# Redesigning a minibinder against TsaE

The target was the tRNA threonylcarbamoyladenosine biosynthesis protein TsaE, from the Terrabacteria group.

Target sequence: MKHEFKSISADQTIEFGKRLAALLKLGDIVLLTGDLGAGKTTITKGIAKGLNITEKVNSPTFNILKIYLKGDKPLFHIDAYRLEDDKRDIGLDEYIGEAGITVIEWPMYIKHLVPSEALEIKITHCDLTSRNIVISGSGHYTKVVSVIAKEFK

Starting minibinder: MKFELTEKQKEEVAELMIEIIEKNGLEFEDDNIEEAFLAALQIVLGLDFKEVLKFTNKFPNFVDIYYEVAEMMFEKLNQ

Here is the predicted structure of the unmutated complex.
Amino acid sequence: MKHEFKSISADQTIEFGKRLAALLKLGDIVLLTGDLGAGKTTITKGIAKGLNITEKVNSPTFNILKIYLKGDKPLFHIDAYRLEDDKRDIGLDEYIGEAGITVIEWPMYIKHLVPSEALEIKITHCDLTSRNIVISGSGHYTKVVSVIAKEFK
Amino acid sequence: MKFELTEKQKEEVAELMIEIIEKNGLEFEDDNIEEAFLAALQIVLGLDFKEVLKFTNKFPNFVDIYYEVAEMMFEKLNQ
């Protein structure tokens, strides 16, 4: 199932992430792609806010992984971009599964760790303040996409 | 086809990113750094902002250059 909508502001993008958090369950995987400066981290901040995480949410770009344990559910935020073609097991698989909500930026660099069913989100620029958001998923994520499609048009 | 900057241009973009973020009272967090990179790149190359917004999709290595320049920016901040 696939749905496309426009966010007219960073606040609306945060509200989208906050609403997603209410629909996500332990073990759910969110895959983020899109343009530089479009708002991948803004969506993640929204998710964190919806999980009542009070810690400052920053991109894990230079740390690969950030872990937020002080909310309603654990949040694992991974930026896979800087992972080289490294075949060593660095333990990321521990954070992709039942232990929490996992948000992965640039998931193509760790495709071998990503389950076949995941919630996919692409965010791109429309203009200075508005963004185009495409959300898609299969299996149990179909219900998540269906709820978002009713609430974000 | 690859996106290219000279070492001088990379340093100019990194310095301008700091100036943009600080003068606007922003924090050095990823959304602000990414937007500052696009704005600084626009200024250094004399391009229309609409053109720069397309570069993520136009050039396979554009995001590589971003991370390189962002690292240079952080190195300058720690001096």

Every structure and outcome here was predicted by computer, and none was confirmed by experiment.

## Trial 1: glutamate 35 to leucine, phenylalanine 74 to glutamine

The binder's Glu35, in helix 2, only grazed the target's Gly37 and Arg131. Its Phe74, in helix 4, rested on the target's Phe62.

The pair ranked higher than the start and became the running best. Leu35 packed against Gly37, Gln74 kept the Phe62 contact, and the binder's Glu34 gained a salt bridge to the target's Lys40. A snugger fit around Gly37 may have helped.

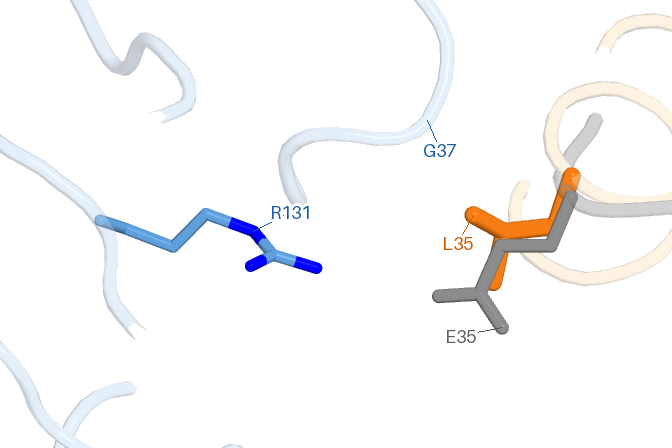
Glutamate 35 to leucine, with the old side chain gray, the new one orange and the target's Gly37 and Arg131 blue. Here and below, any dashes link polar atoms that lie close in one sampled model; a bond that most other predictions lack is treated as absent in the text.

## Trial 2: glutamate 34 to tyrosine, valine 63 to isoleucine

Besides pairing with the target's Lys40, the binder's Glu34 touched Leu36 and hydrogen-bonded to the Gly37 backbone, though it sat near the like-charged Glu105. The binder's Val63 lay against the target's Tyr81 and Trp106.

This variant ranked far lower, and its position on the target could not be predicted with confidence. Losing the carboxylate was a plausible cause, but isoleucine might also have crowded the aromatic rings.

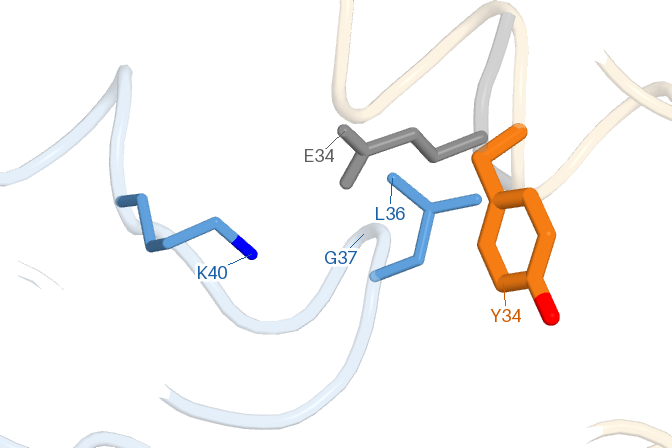
Glutamate 34 to tyrosine, beside the target's Leu36, Gly37 and Lys40.

## Trial 3: aspartate 30 to glycine, aspartate 64 to proline, glutamate 71 to aspartate

The binder's Asp30 hydrogen-bonded to the target's Ser59 and Thr61, close to the acidic Asp79 and Glu105. In binder helix 4, Asp64 hydrogen-bonded to the target's Tyr81, and Glu71 brushed Arg82.

Together the replacements ranked higher and were carried forward. Gly30 made little contact, Pro64 packed on Tyr81, and Asp71 formed a salt bridge with Arg82. Relief from charge repulsion may have outweighed the lost hydrogen bonds, though the three effects could not be separated.

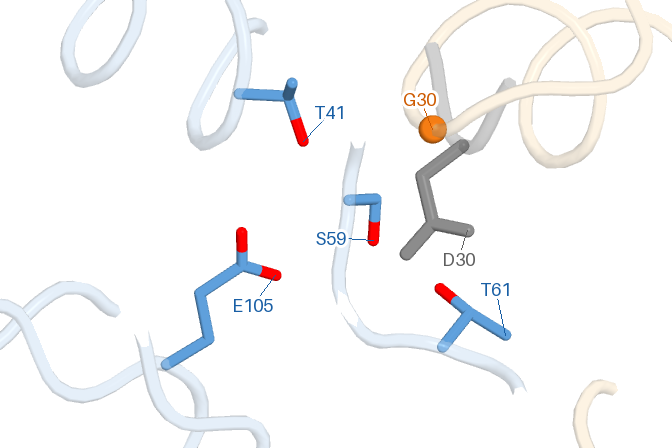
Aspartate 30 to glycine, with the target's Thr41, Ser59, Thr61 and Glu105.

## Trial 4: leucine 35 to glutamine, threonine 56 to glutamine

The binder's Leu35 covered the target's Gly37. Thr56, in binder helix 3, packed on the target's Asp35 and hydrogen-bonded to the Leu36 backbone.

The design ranked lower. Both glutamines kept those contacts and added hydrogen bonds, Gln35 to the Gly37 backbone and Gln56 to Asp35. The contacts did not explain the drop, although polar groups do pay a price for leaving water.

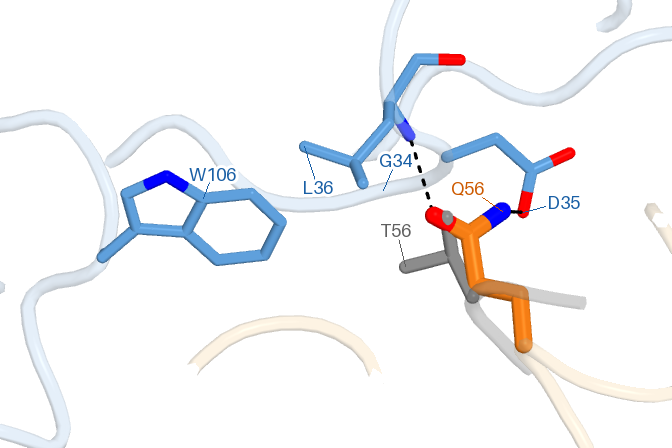
Threonine 56 to glutamine, near the target's Gly34, Asp35, Leu36 and Trp106.

## Trial 5: leucine 35 to valine, aspartate 71 to arginine

In the running best, Leu35 lay on the target's Gly37 and Asp71 paired with the target's Arg82.

These replacements ranked lower. Val35 still reached Gly37, but Arg71 put a positive charge beside Arg82. Exchanging attraction for repulsion was the likeliest cost.

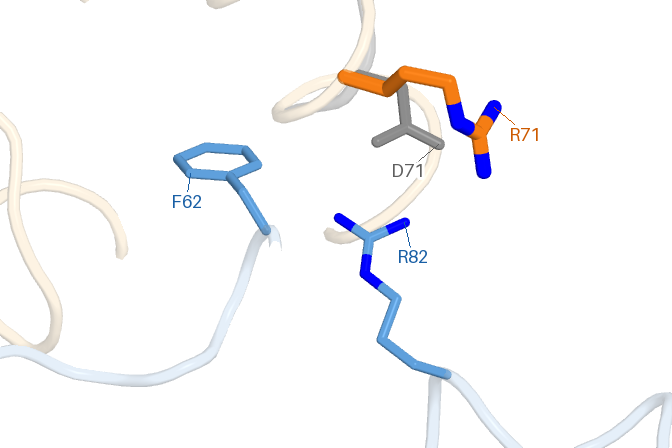
Aspartate 71 to arginine, with the target's Phe62 and Arg82.

## Trial 6: threonine 56 to glutamine, tyrosine 67 to phenylalanine

The binder's Thr56 held the target's Asp35 and Leu36. Its Tyr67, in helix 4, nestled among the target's Thr61, Asp79, Tyr81, Arg82 and Trp106, hydrogen-bonding to Asp79 and Trp106.

The ranking was essentially unchanged, so the running best stayed. Gln56 bonded to the backbones of Gly34 and Leu36. Phe67 lost both hydrogen bonds and the Thr61 contact but kept the other packing, suggesting that the ring did much of the work.

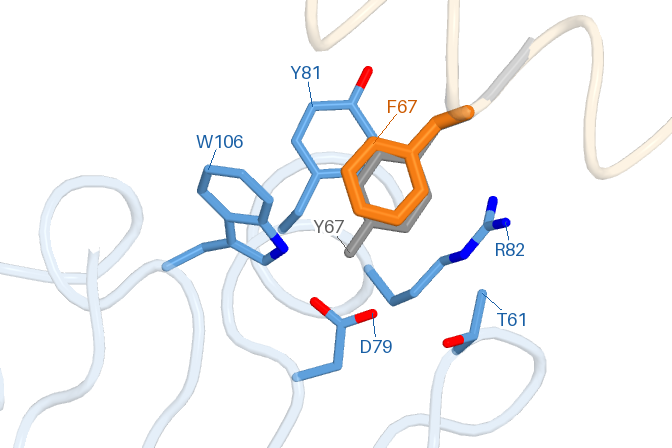
Tyrosine 67 to phenylalanine, among the target's Thr61, Asp79, Tyr81, Arg82 and Trp106.

## Trial 7: glutamine 42 to glutamate, threonine 56 to glutamine

The binder's Gln42 had no lasting contact with the target, while its Thr56 met the target's Asp35 and Leu36.

This pair ranked about level and was not kept. Glu42 also stayed clear of the target, and Gln56 again bonded to Gly34 and Leu36. Since glutamine seemed tolerated at 56, the drop in trial 4 pointed toward position 35.

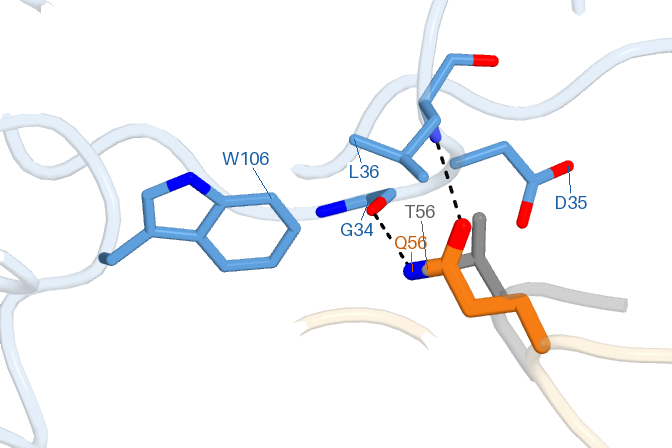
Threonine 56 to glutamine, against the target's Gly34, Asp35, Leu36 and Trp106.

## Trial 8: proline 64 to aspartate, tyrosine 67 to tryptophan

The binder's Pro64 leaned on the target's Tyr81, and its Tyr67 bonded to the target's Asp79 and Trp106.

The result ranked lower. Asp64 traded packing for a hydrogen bond to Tyr81, while Trp67 lost both bonds and all contact with Trp106. The larger ring may have fitted poorly, or the proline may have been missed.

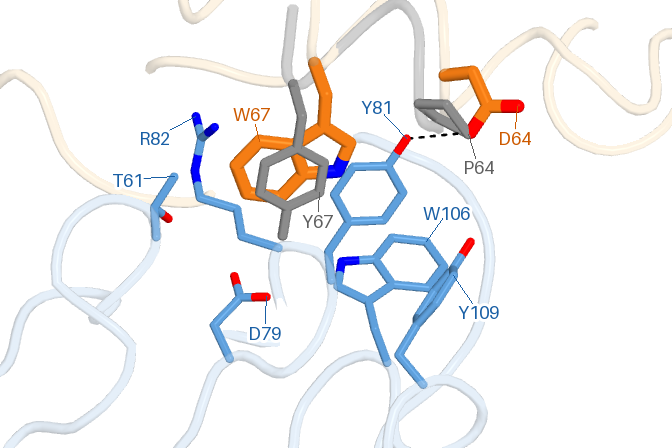
Tyrosine 67 to tryptophan and proline 64 to aspartate, with the target's Asp79, Tyr81, Arg82 and Trp106.

## Trial 9: isoleucine 33 to leucine, threonine 56 to serine, asparagine 57 to leucine

The binder's Ile33 touched the target's Phe62, Thr56 gripped Asp35 and Leu36, and Asn57 skimmed Asp35 and Lys122.

Far lower was where this trio ranked. Leu33 added contact with Thr61, but Ser56 lost the Leu36 backbone bond and Leu57 found no steady partner. Helix 3 had probably loosened its hold on the target loop.

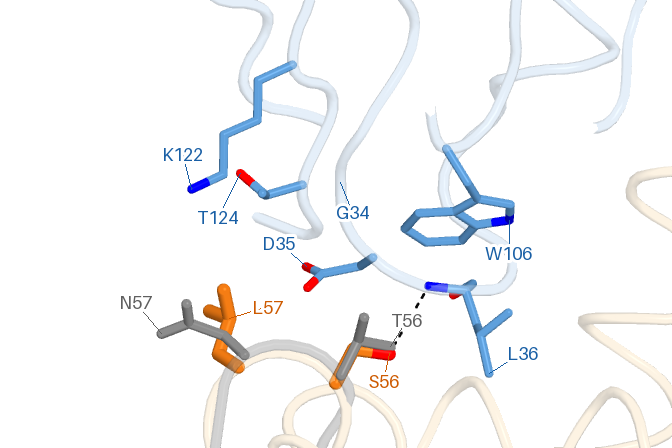
Threonine 56 to serine and asparagine 57 to leucine, near the target's Asp35, Leu36 and Lys122.

## Trial 10: phenylalanine 37 to valine, tyrosine 67 to valine

The binder's Phe37 packed against the target's Leu36, and its Tyr67 filled the site between the target's Asp79, Tyr81 and Trp106.

The double replacement ranked far lower. Val37 no longer reached the target, Val67 touched only Tyr81, and the binder's Thr56 let go of Asp35 and Leu36. Valines were probably too small to fill the space of two rings.

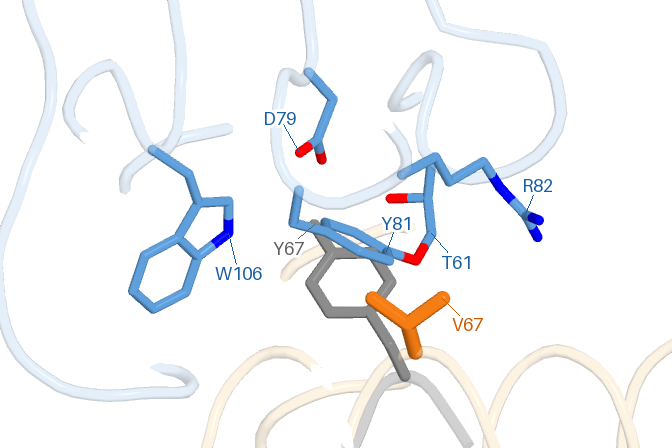
Tyrosine 67 to valine, with the target's Thr61, Asp79, Tyr81, Arg82 and Trp106.

## Trial 11: leucine 53 to tyrosine, threonine 56 to histidine

In binder helix 3, Leu53 rested on the target's His125, one turn from Thr56 and its bond to the target's Leu36 backbone.

This design ranked far lower. Tyr53 reached further, to Cys126 and Asp127, while His56 packed on Asp35 and Trp106 without the Leu36 bond. Two bulkier residues together may have shifted the helix.

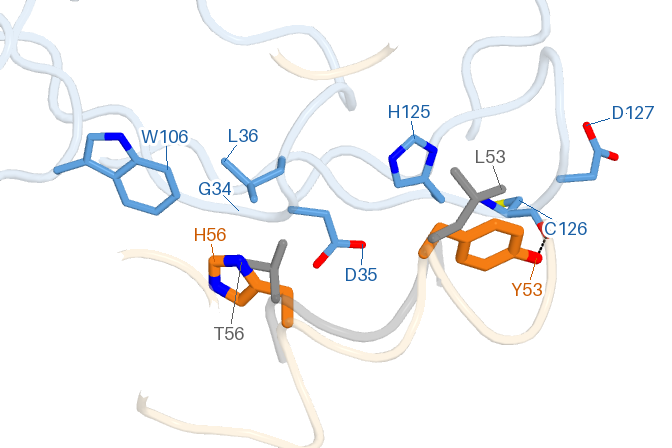
Threonine 56 to histidine and leucine 53 to tyrosine, with the target's Asp35, Leu36, Trp106 and His125 to Asp127.

## Trial 12: aspartate 31 to leucine, glutamate 34 to tryptophan, valine 63 to glutamate

The binder's Asp31 packed on the target's Gly39 and Thr41 and hydrogen-bonded to Thr42. Glu34 engaged the target's Gly37 and Lys40, and Val63 touched Trp106.

The variant ranked far lower, with no reliable placement on the target. Backbone NH groups in such a glycine-rich segment suit negative charges, which leucine and tryptophan lack. A charge against Trp106 may have added to the damage.

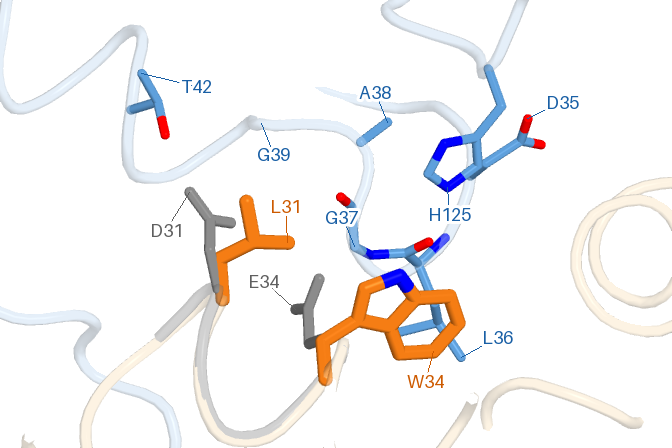
Aspartate 31 to leucine and glutamate 34 to tryptophan, overlaid on the earlier design's pose beside the target's Asp35 to Gly39 and Thr42.

## Trial 13: tyrosine 66 to methionine, glutamine 74 to phenylalanine

The binder's Tyr66 lay against the target's Leu36, and its Gln74 against the target's Phe62.

With both replaced, the design ranked far lower. Each new residue kept its partner, though the binder's Asp31 lost a bond to the target's Thr42 backbone. The contacts offered little explanation for so large a fall.

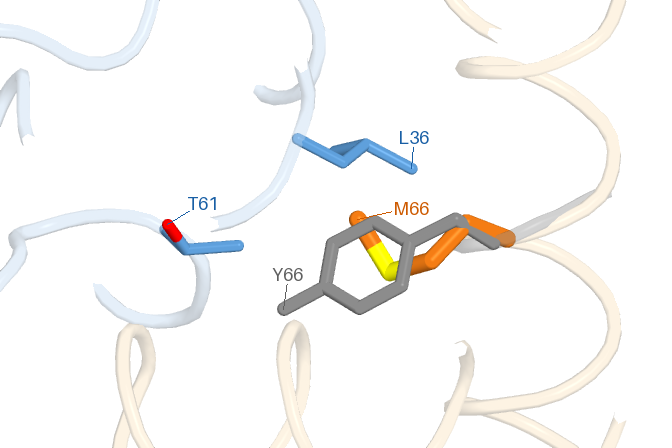
Tyrosine 66 to methionine, beside the target's Leu36 and Thr61.

## Trial 14: methionine 1 to histidine, glutamate 29 to aspartate

The binder's Met1 made no steady target contact. Its Glu29, in a loop, formed a salt bridge with the target's Lys45 and packed on Asn58.

The pair ranked higher and became the running best. Asp29 kept both contacts and added a hydrogen bond to the Ser59 backbone, while the binder's Lys54 bonded to the target's His125 backbone. With His1 away from the interface, the shorter acid was the more likely contributor.

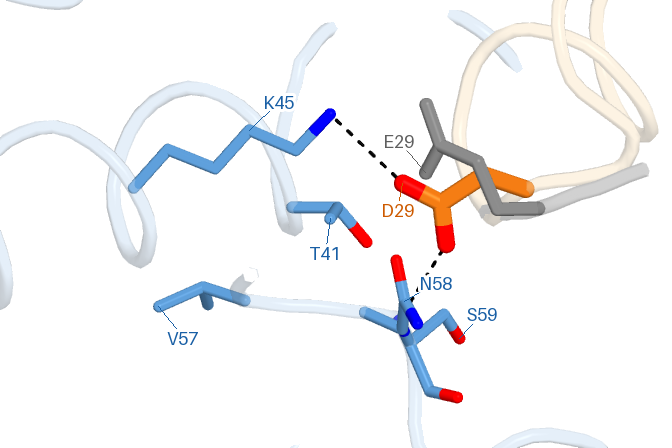
Glutamate 29 to aspartate, with the target's Lys45, Asn58 and Ser59.

## Trial 15: lysine 2 to tyrosine, threonine 56 to histidine, asparagine 57 to arginine

The binder's Lys2 lay off the interface. Thr56 touched the target's Asp35 and Trp106 and bonded to Leu36, while Asn57 hardly met Asp35.

All three were carried forward, as the design ranked higher. Arg57 formed a salt bridge with Asp35 and bonded to the His125 backbone, which the binder's Lys54 released. Tyr2 made no lasting contact. His56 kept the Leu36 bond this time, suggesting that its fit depended on its neighbours.

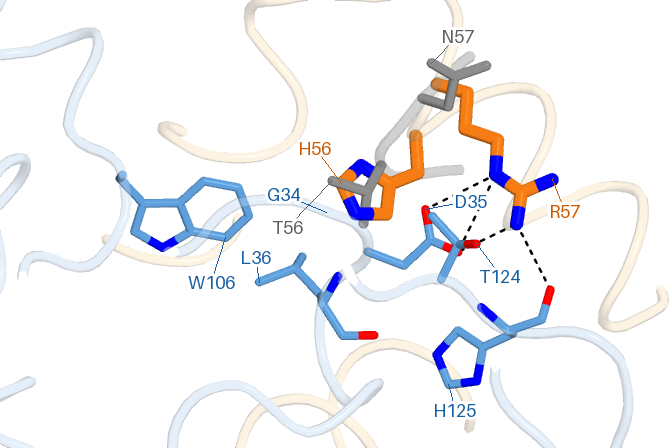
Threonine 56 to histidine and asparagine 57 to arginine, with the target's Asp35, Leu36 and His125.

## Trial 16: leucine 35 to glutamine, histidine 56 to arginine

The binder's Leu35 sat on the target's Gly37. Its His56 packed on the target's Asp35 and Leu36 and bonded to the latter's backbone.

The combination ranked far lower. Gln35 bonded to Gly37 and Arg56 paired with Asp35, but the binder's positions 56 and 38 both lost touch with Leu36. Another salt bridge to Asp35 was apparently poor compensation.

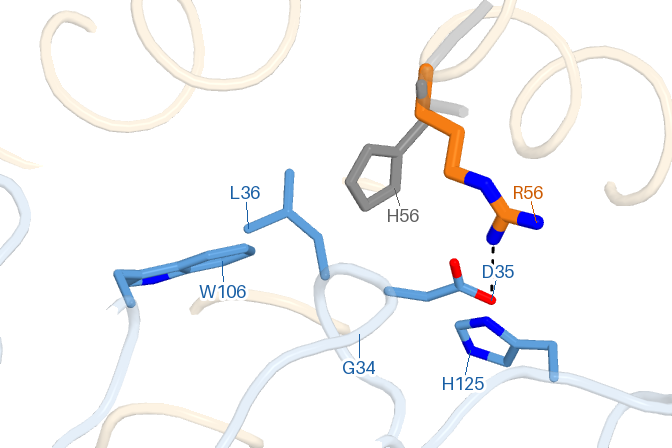
Histidine 56 to arginine, near the target's Asp35, Leu36 and Trp106.

## Trial 17: histidine 56 to glutamine, tyrosine 67 to phenylalanine

The binder's His56 held the target's Asp35 and Leu36, and its Tyr67 bonded to the target's Asp79 and Trp106.

This design ranked lower. Gln56 kept its partners and added a bond to Asp35, while Phe67 lost its hydrogen bonds and the Thr61 contact. The same two residues had made no difference in trial 6, so histidine may have been worth more here than threonine was there.

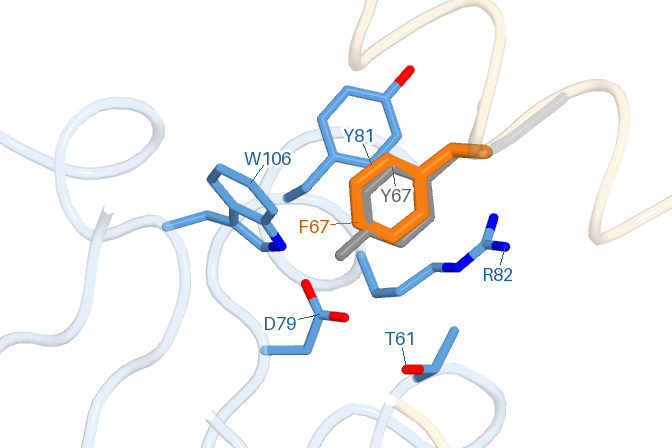
Tyrosine 67 to phenylalanine, surrounded by the target's Thr61, Asp79, Tyr81, Arg82 and Trp106.

## Trial 18: leucine 38 to tyrosine, phenylalanine 62 to valine, glutamine 74 to methionine

The binder's Leu38 and Phe62 both packed on the target's Leu36, and its Gln74 touched the target's own Phe62.

The three replacements ranked far lower. Tyr38 and Met74 kept their partners, but Val62 scarcely reached Leu36, and the binder's His56 lost its backbone bond there. The pocket around Leu36 had probably been distorted.

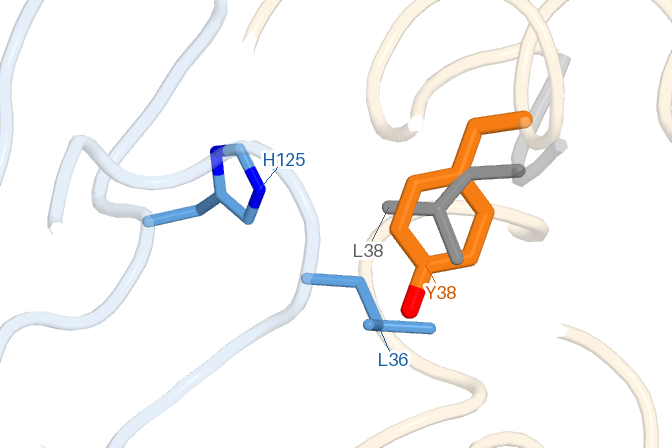
Leucine 38 to tyrosine, with the target's Leu36 and His125.

## What the predictions favor against TsaE

The best design came from trial 15 and included the replacements from trials 1, 3 and 14. It ranked far higher than the start, with a confidently predicted interface.

Final minibinder: HYFELTEKQKEEVAELMIEIIEKNGLEFDGDNIELAFLAALQIVLGLDFKEVLKFHRKFPNFVPIYYEVADMMQEKLNQ

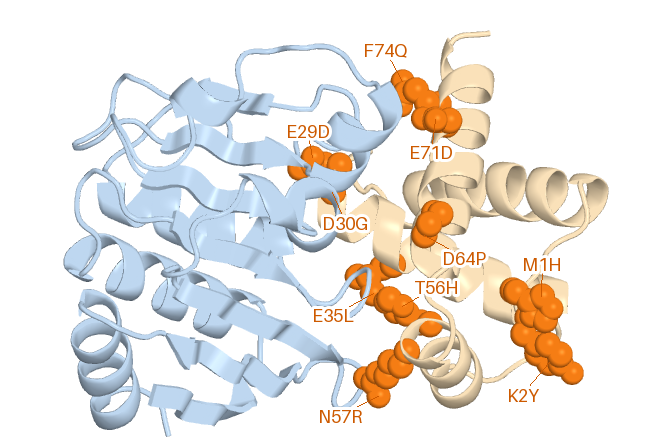
The final complex, with the target pale blue, the binder pale orange and side chains that differ from the start as orange spheres.

The predictions favored enclosing the target's Leu36 with large nonpolar or aromatic side chains: the binder's Phe37, Leu38, Phe62 and Tyr66, with Leu35 on the neighbouring Gly37. Binder position 56 needed a hydrogen bond to the Leu36 backbone, which threonine, glutamine or histidine could supply. Every variant seen to lose it ranked far lower.

Acids at binder positions 31 and 34 suited the target's Gly37 to Thr42 segment. Other charges did best facing their opposites, with the binder's Asp29, Arg57 and Asp71 against the target's Lys45, Asp35 and Arg82. At binder position 67, a tyrosine-sized ring was favored, supported by Val63 and Pro64 on the target's Trp106 and Tyr81.

Although most replacements were tested only in combination, the predictions argued against removing the acids at binder positions 31 and 34, shrinking the rings around the target's Leu36, placing a positive charge beside its Arg82, or trading close packing for extra polar contacts.